# Nanobody substitutions against a bacterial ammonia monooxygenase

The target was a bacterial ammonia monooxygenase, possibly a single domain of it. Its site combined a strand surface with neighbouring loops.

Target sequence: MQENNESPSVIEDGAWLSFACPHCHVWVTVHRPEVNCGIFRHGVFRETGQPVPPHASQPDCEQWHATDQIWGCGKPFRLSRGAGGVDDGFRVDICDYI

Starting nanobody (VHH): QVQLVESGGGLVQAGGSLRLSCAASGFPFSLNQMYWYRQAPGKEREWVAAINDDGSSTEYADSVKGRFTISRDNAKNTVYLQMNSLKPEDTAVYYCYVILSRGYWGQGTQVTVSA

Here is the predicted structure of the unmutated complex.
């Protein structure tokens, strides 16, 4: 289990947002204008390079991960603005499979 | 704005070697895993190799293990694929790839291995 002692929040570099996956701590980078609802599945299919759909079911994600079909852990997270809005930057949180 | 530009492809005899390069720009290169894929005529694109952000971890498809080596130079925003002991079945367009909020592909570079 990863610790959280020096855990960074979301790093902004121009329009790019970078952060550690809250489940497996592998770095993830997204383009801010392309963030819609902010829901993600951590992964990309190894054979095709296509991203796991943001609302893919839990059983599918678990199977893809367990059978080594994806890069990433397959688990869901949400990227959202901090409580103070635009000026507080972004945060990443574990979320349900929604 | 994300750009991935592959180079180094060409025609080579079986048993030969080639080194591919992928120049990357428009995103935080040193924070992201990089991938090589390839697509042979009439086939689906297939994964070839992957390298993590600092180059300390690499992974390869079984068909290329021991013959291909992926590497990166974060100071030059470039990822490489060294291809040795080439076989005719390695003939394909080779693509550099990165996953950000979505996947981004380069335009590809043709590798042709003659018998």

Numbering is sequential along each chain and follows no antibody scheme. Every structure, and every gain, loss or tie described here, was estimated by computation, not measured.

Initially, the binder's CDR1 and CDR3 met target Trp16 and Thr29 on the strands, while its framework and all three CDRs reached toward the loops around target Val44, Arg46, Gly49 and Trp71. Each candidate was built on and compared with the baseline, the best design up to that point.

## 1. L100D

L100D, in CDR3, came out behind in the prediction. Binder Leu100 had rested against target Trp16 and Thr29, and with aspartate the complex could not be modelled reliably. A short, charged side chain probably made a poor cover for the tryptophan ring.

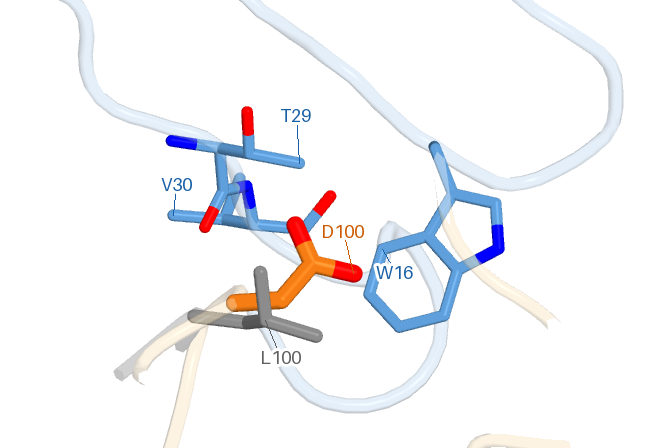
L100D laid onto the earlier design's pose, with the old side chain gray, the new one orange, and target Trp16, Thr29 and Val30 blue. Here and below, any dashes link polar atoms that lie close in one sampled model; only those that persist from model to model count as bonds in the text.

## 2. I99E

The CDR3 substitution I99E also finished behind the baseline. Binder Ile99 had made a hydrophobic contact with target Val44, whereas glutamate left the binding mode uncertain. Burying a carboxylate beside valine was likely costly.

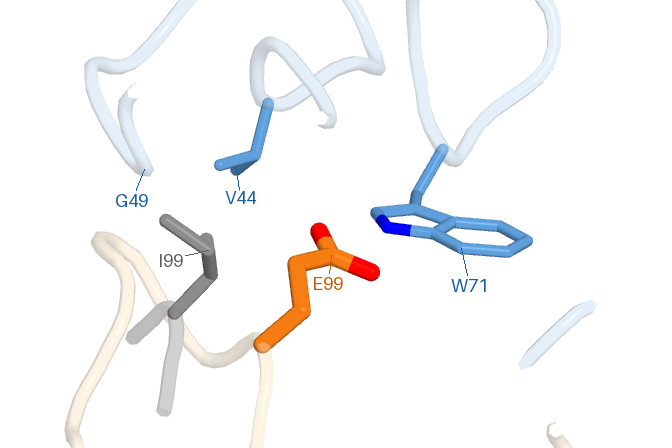
I99E with target Val44, Gly49 and Trp71.

## 3. R102M

With R102M in CDR3, the prediction came out about level. Binder Arg102 had formed a salt bridge with target Glu34, while methionine only grazed target Pro51. The salt bridge therefore appeared dispensable.

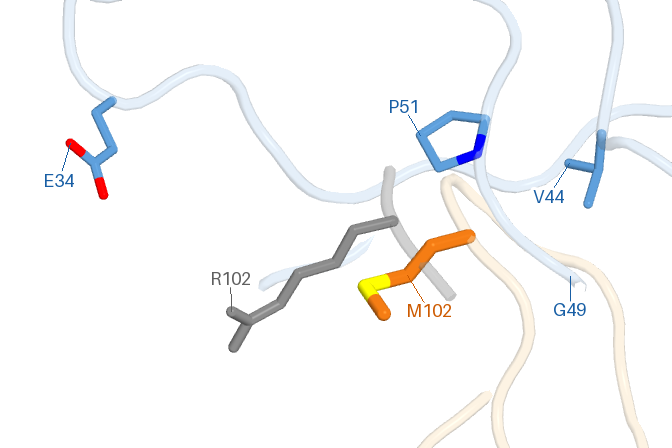
R102M with target Glu34, Val44, Gly49 and Pro51.

## 4. S101L

S101L put the candidate behind. In CDR3, binder Ser101 had touched target Val30 and hydrogen-bonded to Glu34 and the backbone of His31. Leucine gave no dependable complex, perhaps because it was too bulky so close to the target strand.

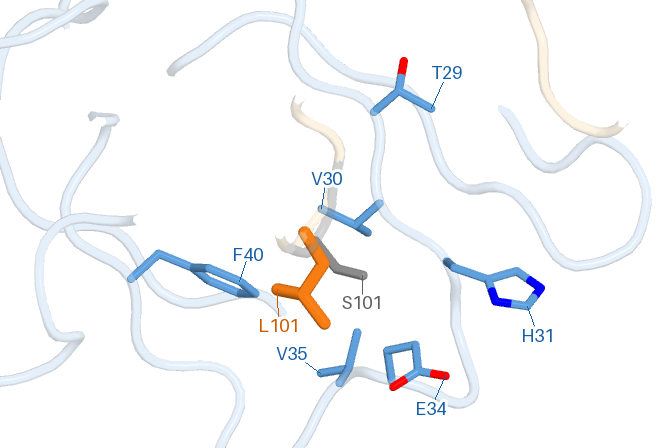
S101L with target Thr29, Val30, His31, Glu34, Val35 and Phe40.

## 5. Q33G and D53W

Combining Q33G in CDR1 with D53W in CDR2 produced roughly a tie. Binder Gln33 and Asp53 had only brushed target Trp71 and Trp27, respectively, and neither replacement held a persistent contact. Binder Leu31 gained a backbone hydrogen bond to target Trp27, while binder Ser101 lost its bond to target His31.

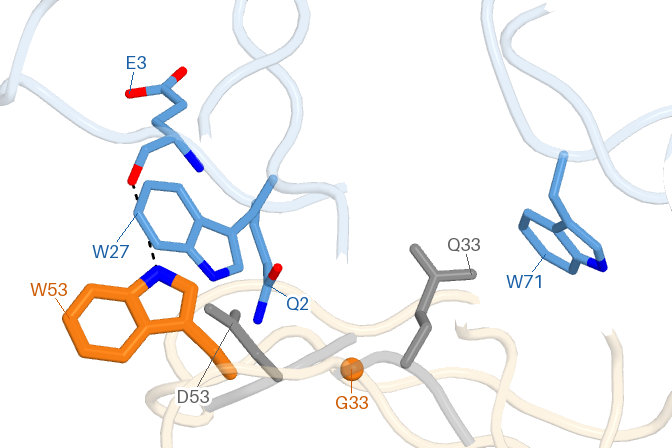
Q33G and D53W with target Gln2, Glu3, Trp27 and Trp71.

## 6. Y104F

Y104F, in CDR3, came out neither ahead nor behind. The tyrosine had skimmed target Trp16, and phenylalanine made no lasting contact.

Elsewhere, binder Tyr37 gained a hydrogen bond to target Trp71, binder Arg102 met target Pro51, and binder Glu44 approached the like-charged target Glu47. Binder Tyr97 and Ser101 lost their bonds to the backbone of target Gly49 and His31, respectively.

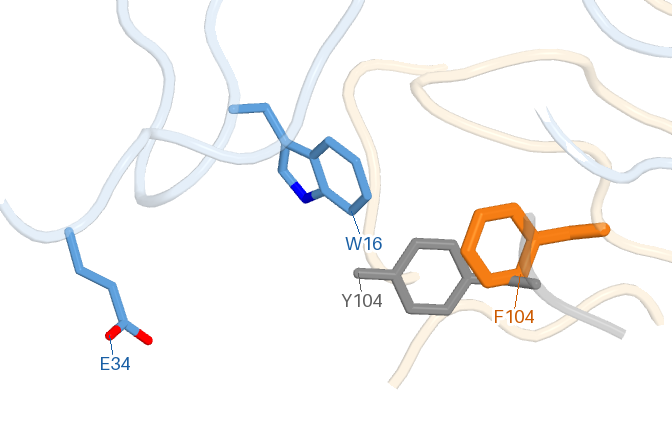
Y104F with target Trp16 and Glu34.

## 7. N32D

The prediction was essentially unchanged by N32D in CDR1. Like binder Asn32, aspartate hydrogen-bonded to target Thr29. Both have similar reach and can accept a hydrogen bond, which plausibly explained the tolerance.

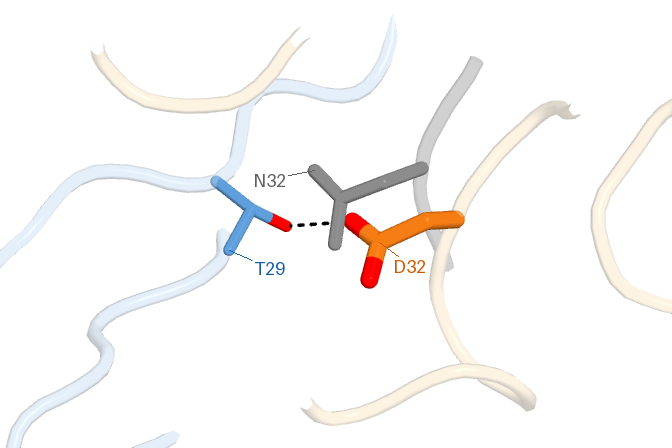
N32D with target Thr29.

## 8. Y35A

Y35A, at the end of CDR1, fell behind. Binder Tyr35 had lain against target Trp71, and the alanine candidate could not be placed with confidence. A methyl group presumably could not replace that broad aromatic surface.

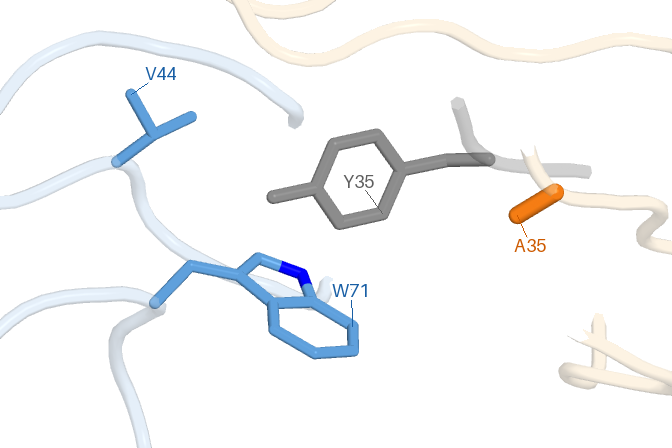
Y35A with target Val44 and Trp71.

## 9. P28V and S101N

The candidate carrying P28V in CDR1 and S101N in CDR3 came out behind. Binder Pro28 had contacted target Trp16 and Thr29, and binder Ser101 had sat beside target Val30, His31 and Glu34. No credible complex emerged. Crowding at position 101 would fit the leucine result, but the two substitutions could not be separated.

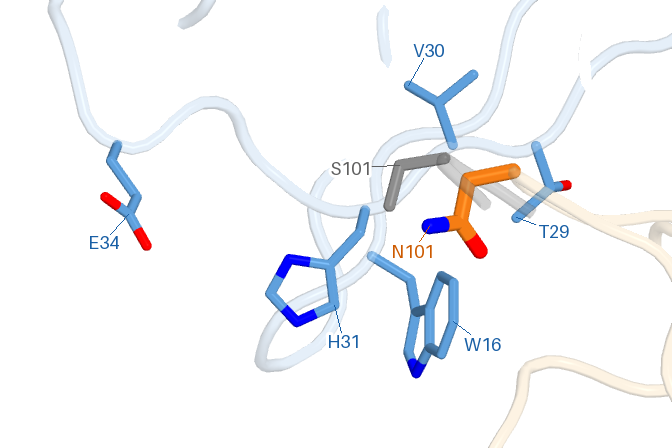
S101N with target Trp16, Thr29, Val30, His31 and Glu34.

## 10. G26F and L100M

G26F in CDR1, together with L100M in CDR3, ran about even with the baseline. Binder Gly26's backbone hydrogen bond to target Trp16 gave way to a faint touch, and binder Ser101 lost its bond to target His31. Methionine kept leucine's contacts with target Trp16 and Thr29, suggesting that position 100 could accept another sizeable nonpolar residue.

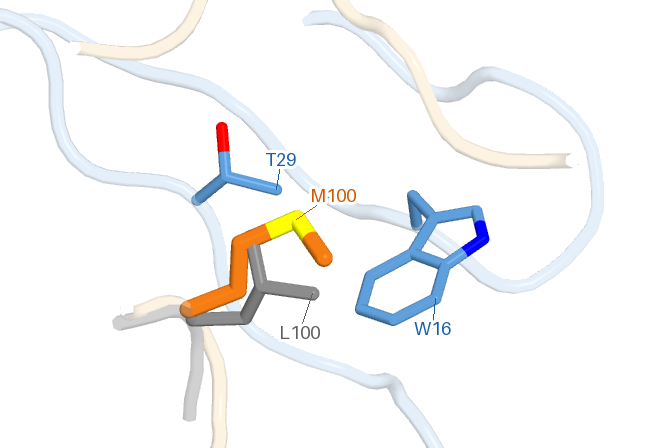
L100M with target Trp16 and Thr29.

## 11. F27V

The prediction placed F27V, in CDR1, behind. Binder Phe27 had leaned on target Trp16, and with valine the model settled on no trustworthy arrangement. The ring may have supported that contact, the loop's shape, or both.

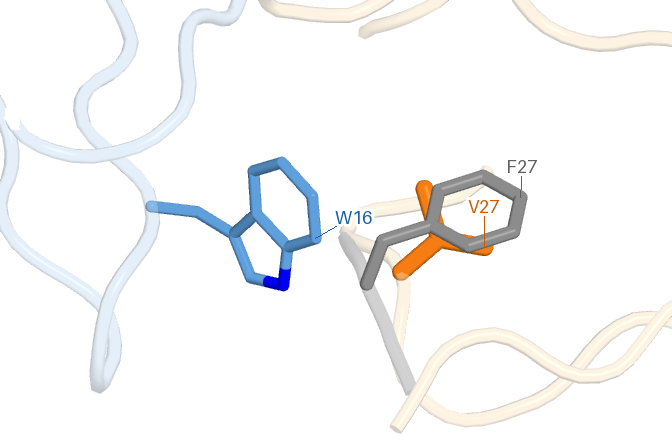
F27V with target Trp16.

## 12. P28L

P28L, also in CDR1, ended up behind. Binder Pro28 had nestled against target Trp16 and Thr29, while leucine left the docking unresolved. Leucine may have fitted poorly in this version of the interface, though the contacts could not show why.

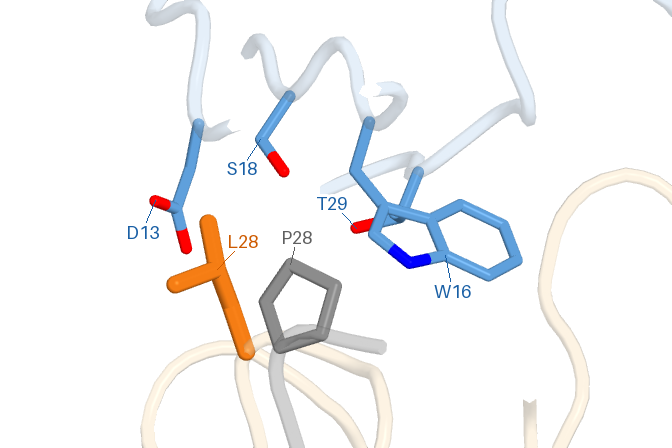
P28L with target Asp13, Trp16, Ser18 and Thr29.

## 13. S101G

S101G, in CDR3, came out far ahead in the prediction and became the baseline. Serine's contacts with target Val30, His31 and Glu34 were replaced by a main-chain hydrogen bond between binder Gly101 and target Thr29. Glycine probably let the loop lie directly against the strand, consistent with the setbacks when larger residues stood here.

Binder Tyr37 gained a hydrogen bond to target Trp71, binder Glu44 neared target Glu47, and binder Tyr97 lost its bond to target Gly49. These shifts had also accompanied the neutral Y104F, so they were unlikely to explain the gain.

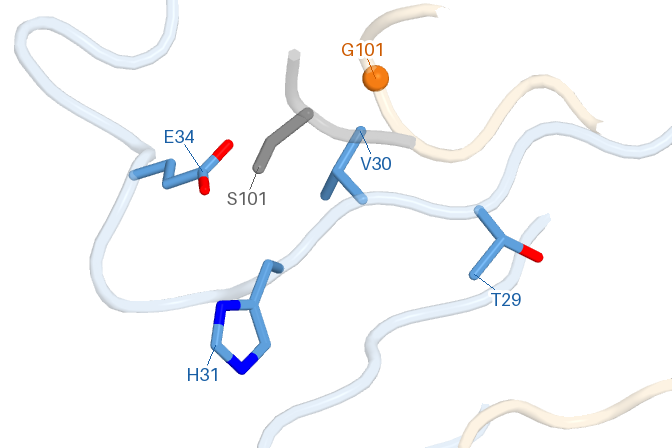
S101G with target Thr29, Val30, His31 and Glu34.

## 14. D53N

Adding D53N in CDR2 moved the candidate ahead, and it was carried forward. Aspartate and asparagine both made only glancing contact with target Trp27, so the contacts did not explain the improvement. Charge removal alone was an incomplete explanation, since uncharged tryptophan, paired with Q33G, had brought no gain.

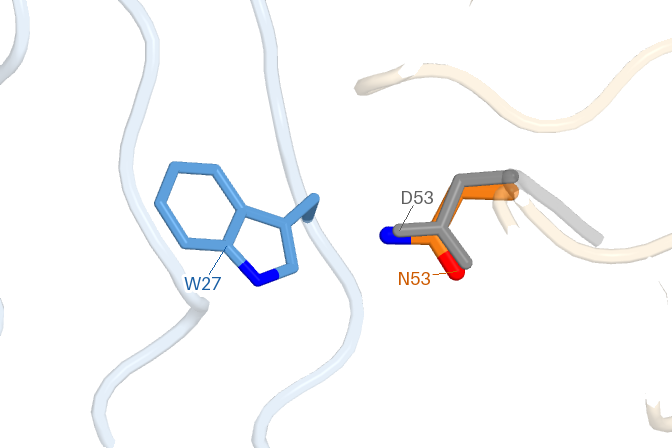
D53N with target Trp27.

## 15. I99F

I99F, in CDR3, landed far behind. Binder Ile99 had by now been touching target Val44 and Trp71. Phenylalanine kept Val44 but traded Trp71 for Pro51. Binder Gly103 lost its main-chain hydrogen bond with target Gly49, while binder Tyr97 regained contact and a hydrogen bond there. The larger ring likely displaced CDR3, suggesting that shape mattered as well as hydrophobicity.

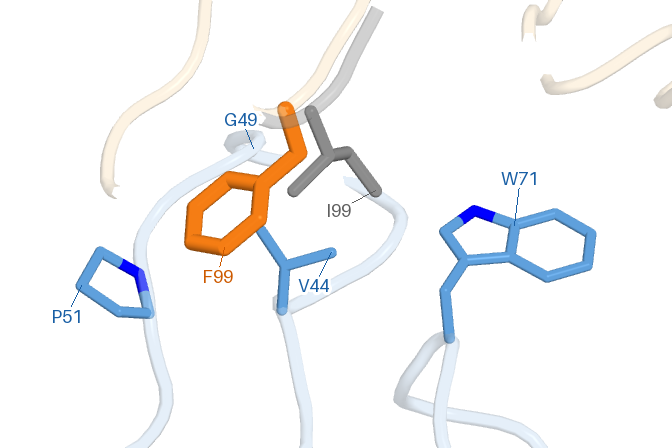
I99F with target Val44, Gly49, Pro51 and Trp71.

## 16. P28I and I99F

Pairing P28I in CDR1 with I99F in CDR3 left the candidate far behind. Binder Pro28 had met target Trp16 and Thr29, and binder Ile99 had met target Val44 and Trp71, but the new complex was too uncertain to interpret. I99F alone had caused a large drop, so this said little about P28I.

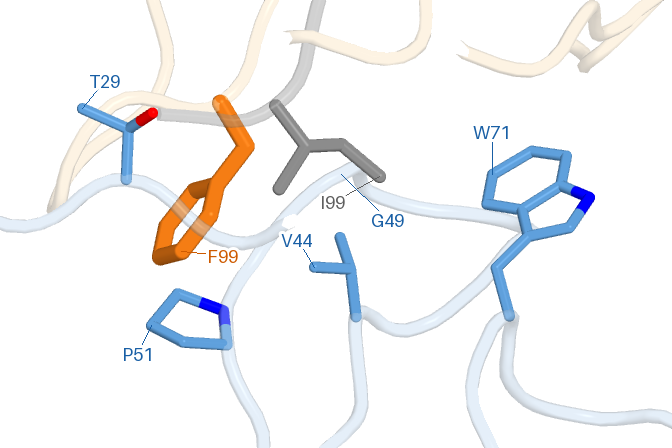
I99F with target Thr29, Val44, Gly49, Pro51 and Trp71.

## 17. P28I and D54S

P28I in CDR1 with D54S in CDR2 came out ahead, and both were kept. Binder Ile28 touched target Asp13 in place of proline's Trp16 and Thr29, while position 54 had no consistent contact before or after. Binder Gly26 and Phe27 let go of target Trp16, binder Leu31 reached target Ile11, and binder Asn53 settled against target Trp27.

CDR1 appeared to have shifted along the strands, but neither substitution could be credited alone. Proline was thus replaceable in this setting, despite the earlier losses.

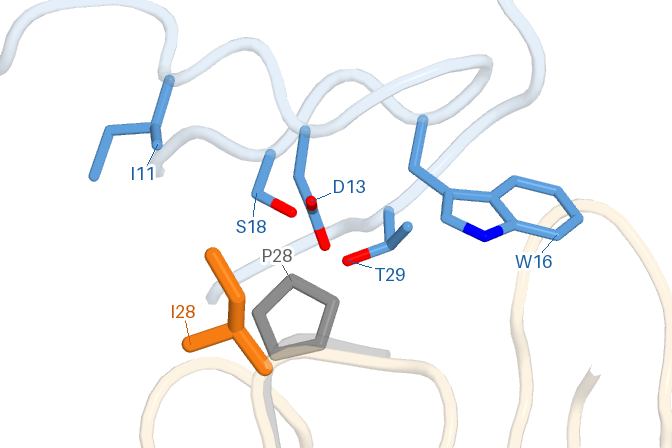
P28I with target Ile11, Asp13, Trp16, Ser18 and Thr29.

## The final design

The best design carried P28I, D53N, D54S and S101G. It came out far ahead of the start in the prediction, with a confidently modelled interface.

Final sequence: QVQLVESGGGLVQAGGSLRLSCAASGFIFSLNQMYWYRQAPGKEREWVAAINNSGSSTEYADSVKGRFTISRDNAKNTVYLQMNSLKPEDTAVYYCYVILGRGYWGQGTQVTVSA

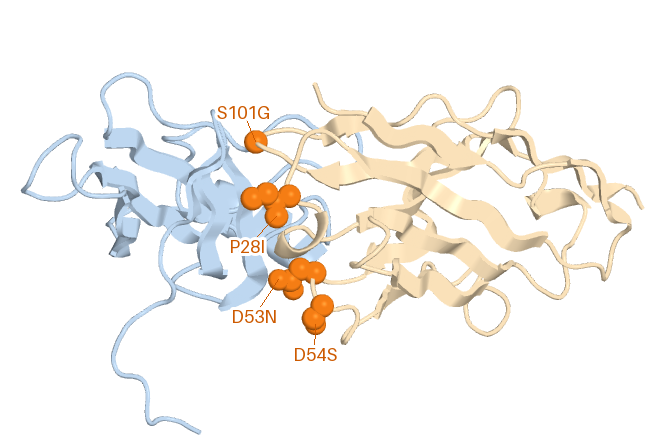
The whole final complex, with the target pale blue, the binder pale orange and side chains differing from the start as orange spheres.

## What this target wants from a binder

Along the strands, the predictions favored glycine at binder position 101, pairing with the backbone of target Thr29, and a nonpolar residue such as Leu100 over target Trp16. Asparagine or aspartate at binder position 32 supplied a hydrogen bond to target Thr29. Binder Leu31 covered target Ile11, Ser18 and Trp27, and asparagine was preferred to aspartate at nearby binder position 53. Binder Ile28 and Ser54 were supported only as a pair.

At the loops, the models favored an aliphatic binder Ile99 against target Val44 and Trp71, with the aromatic binder Tyr35 also meeting Trp71. Binder Tyr37, Trp47, Gly103 and Trp105 completed that patch but were never varied.

The predictions argued against negative charge at binder positions 99 and 100, phenylalanine at 99, and bulk at 101. Shrinking binder Tyr35 or Phe27, or introducing Leu28, was also unfavorable in the starting design.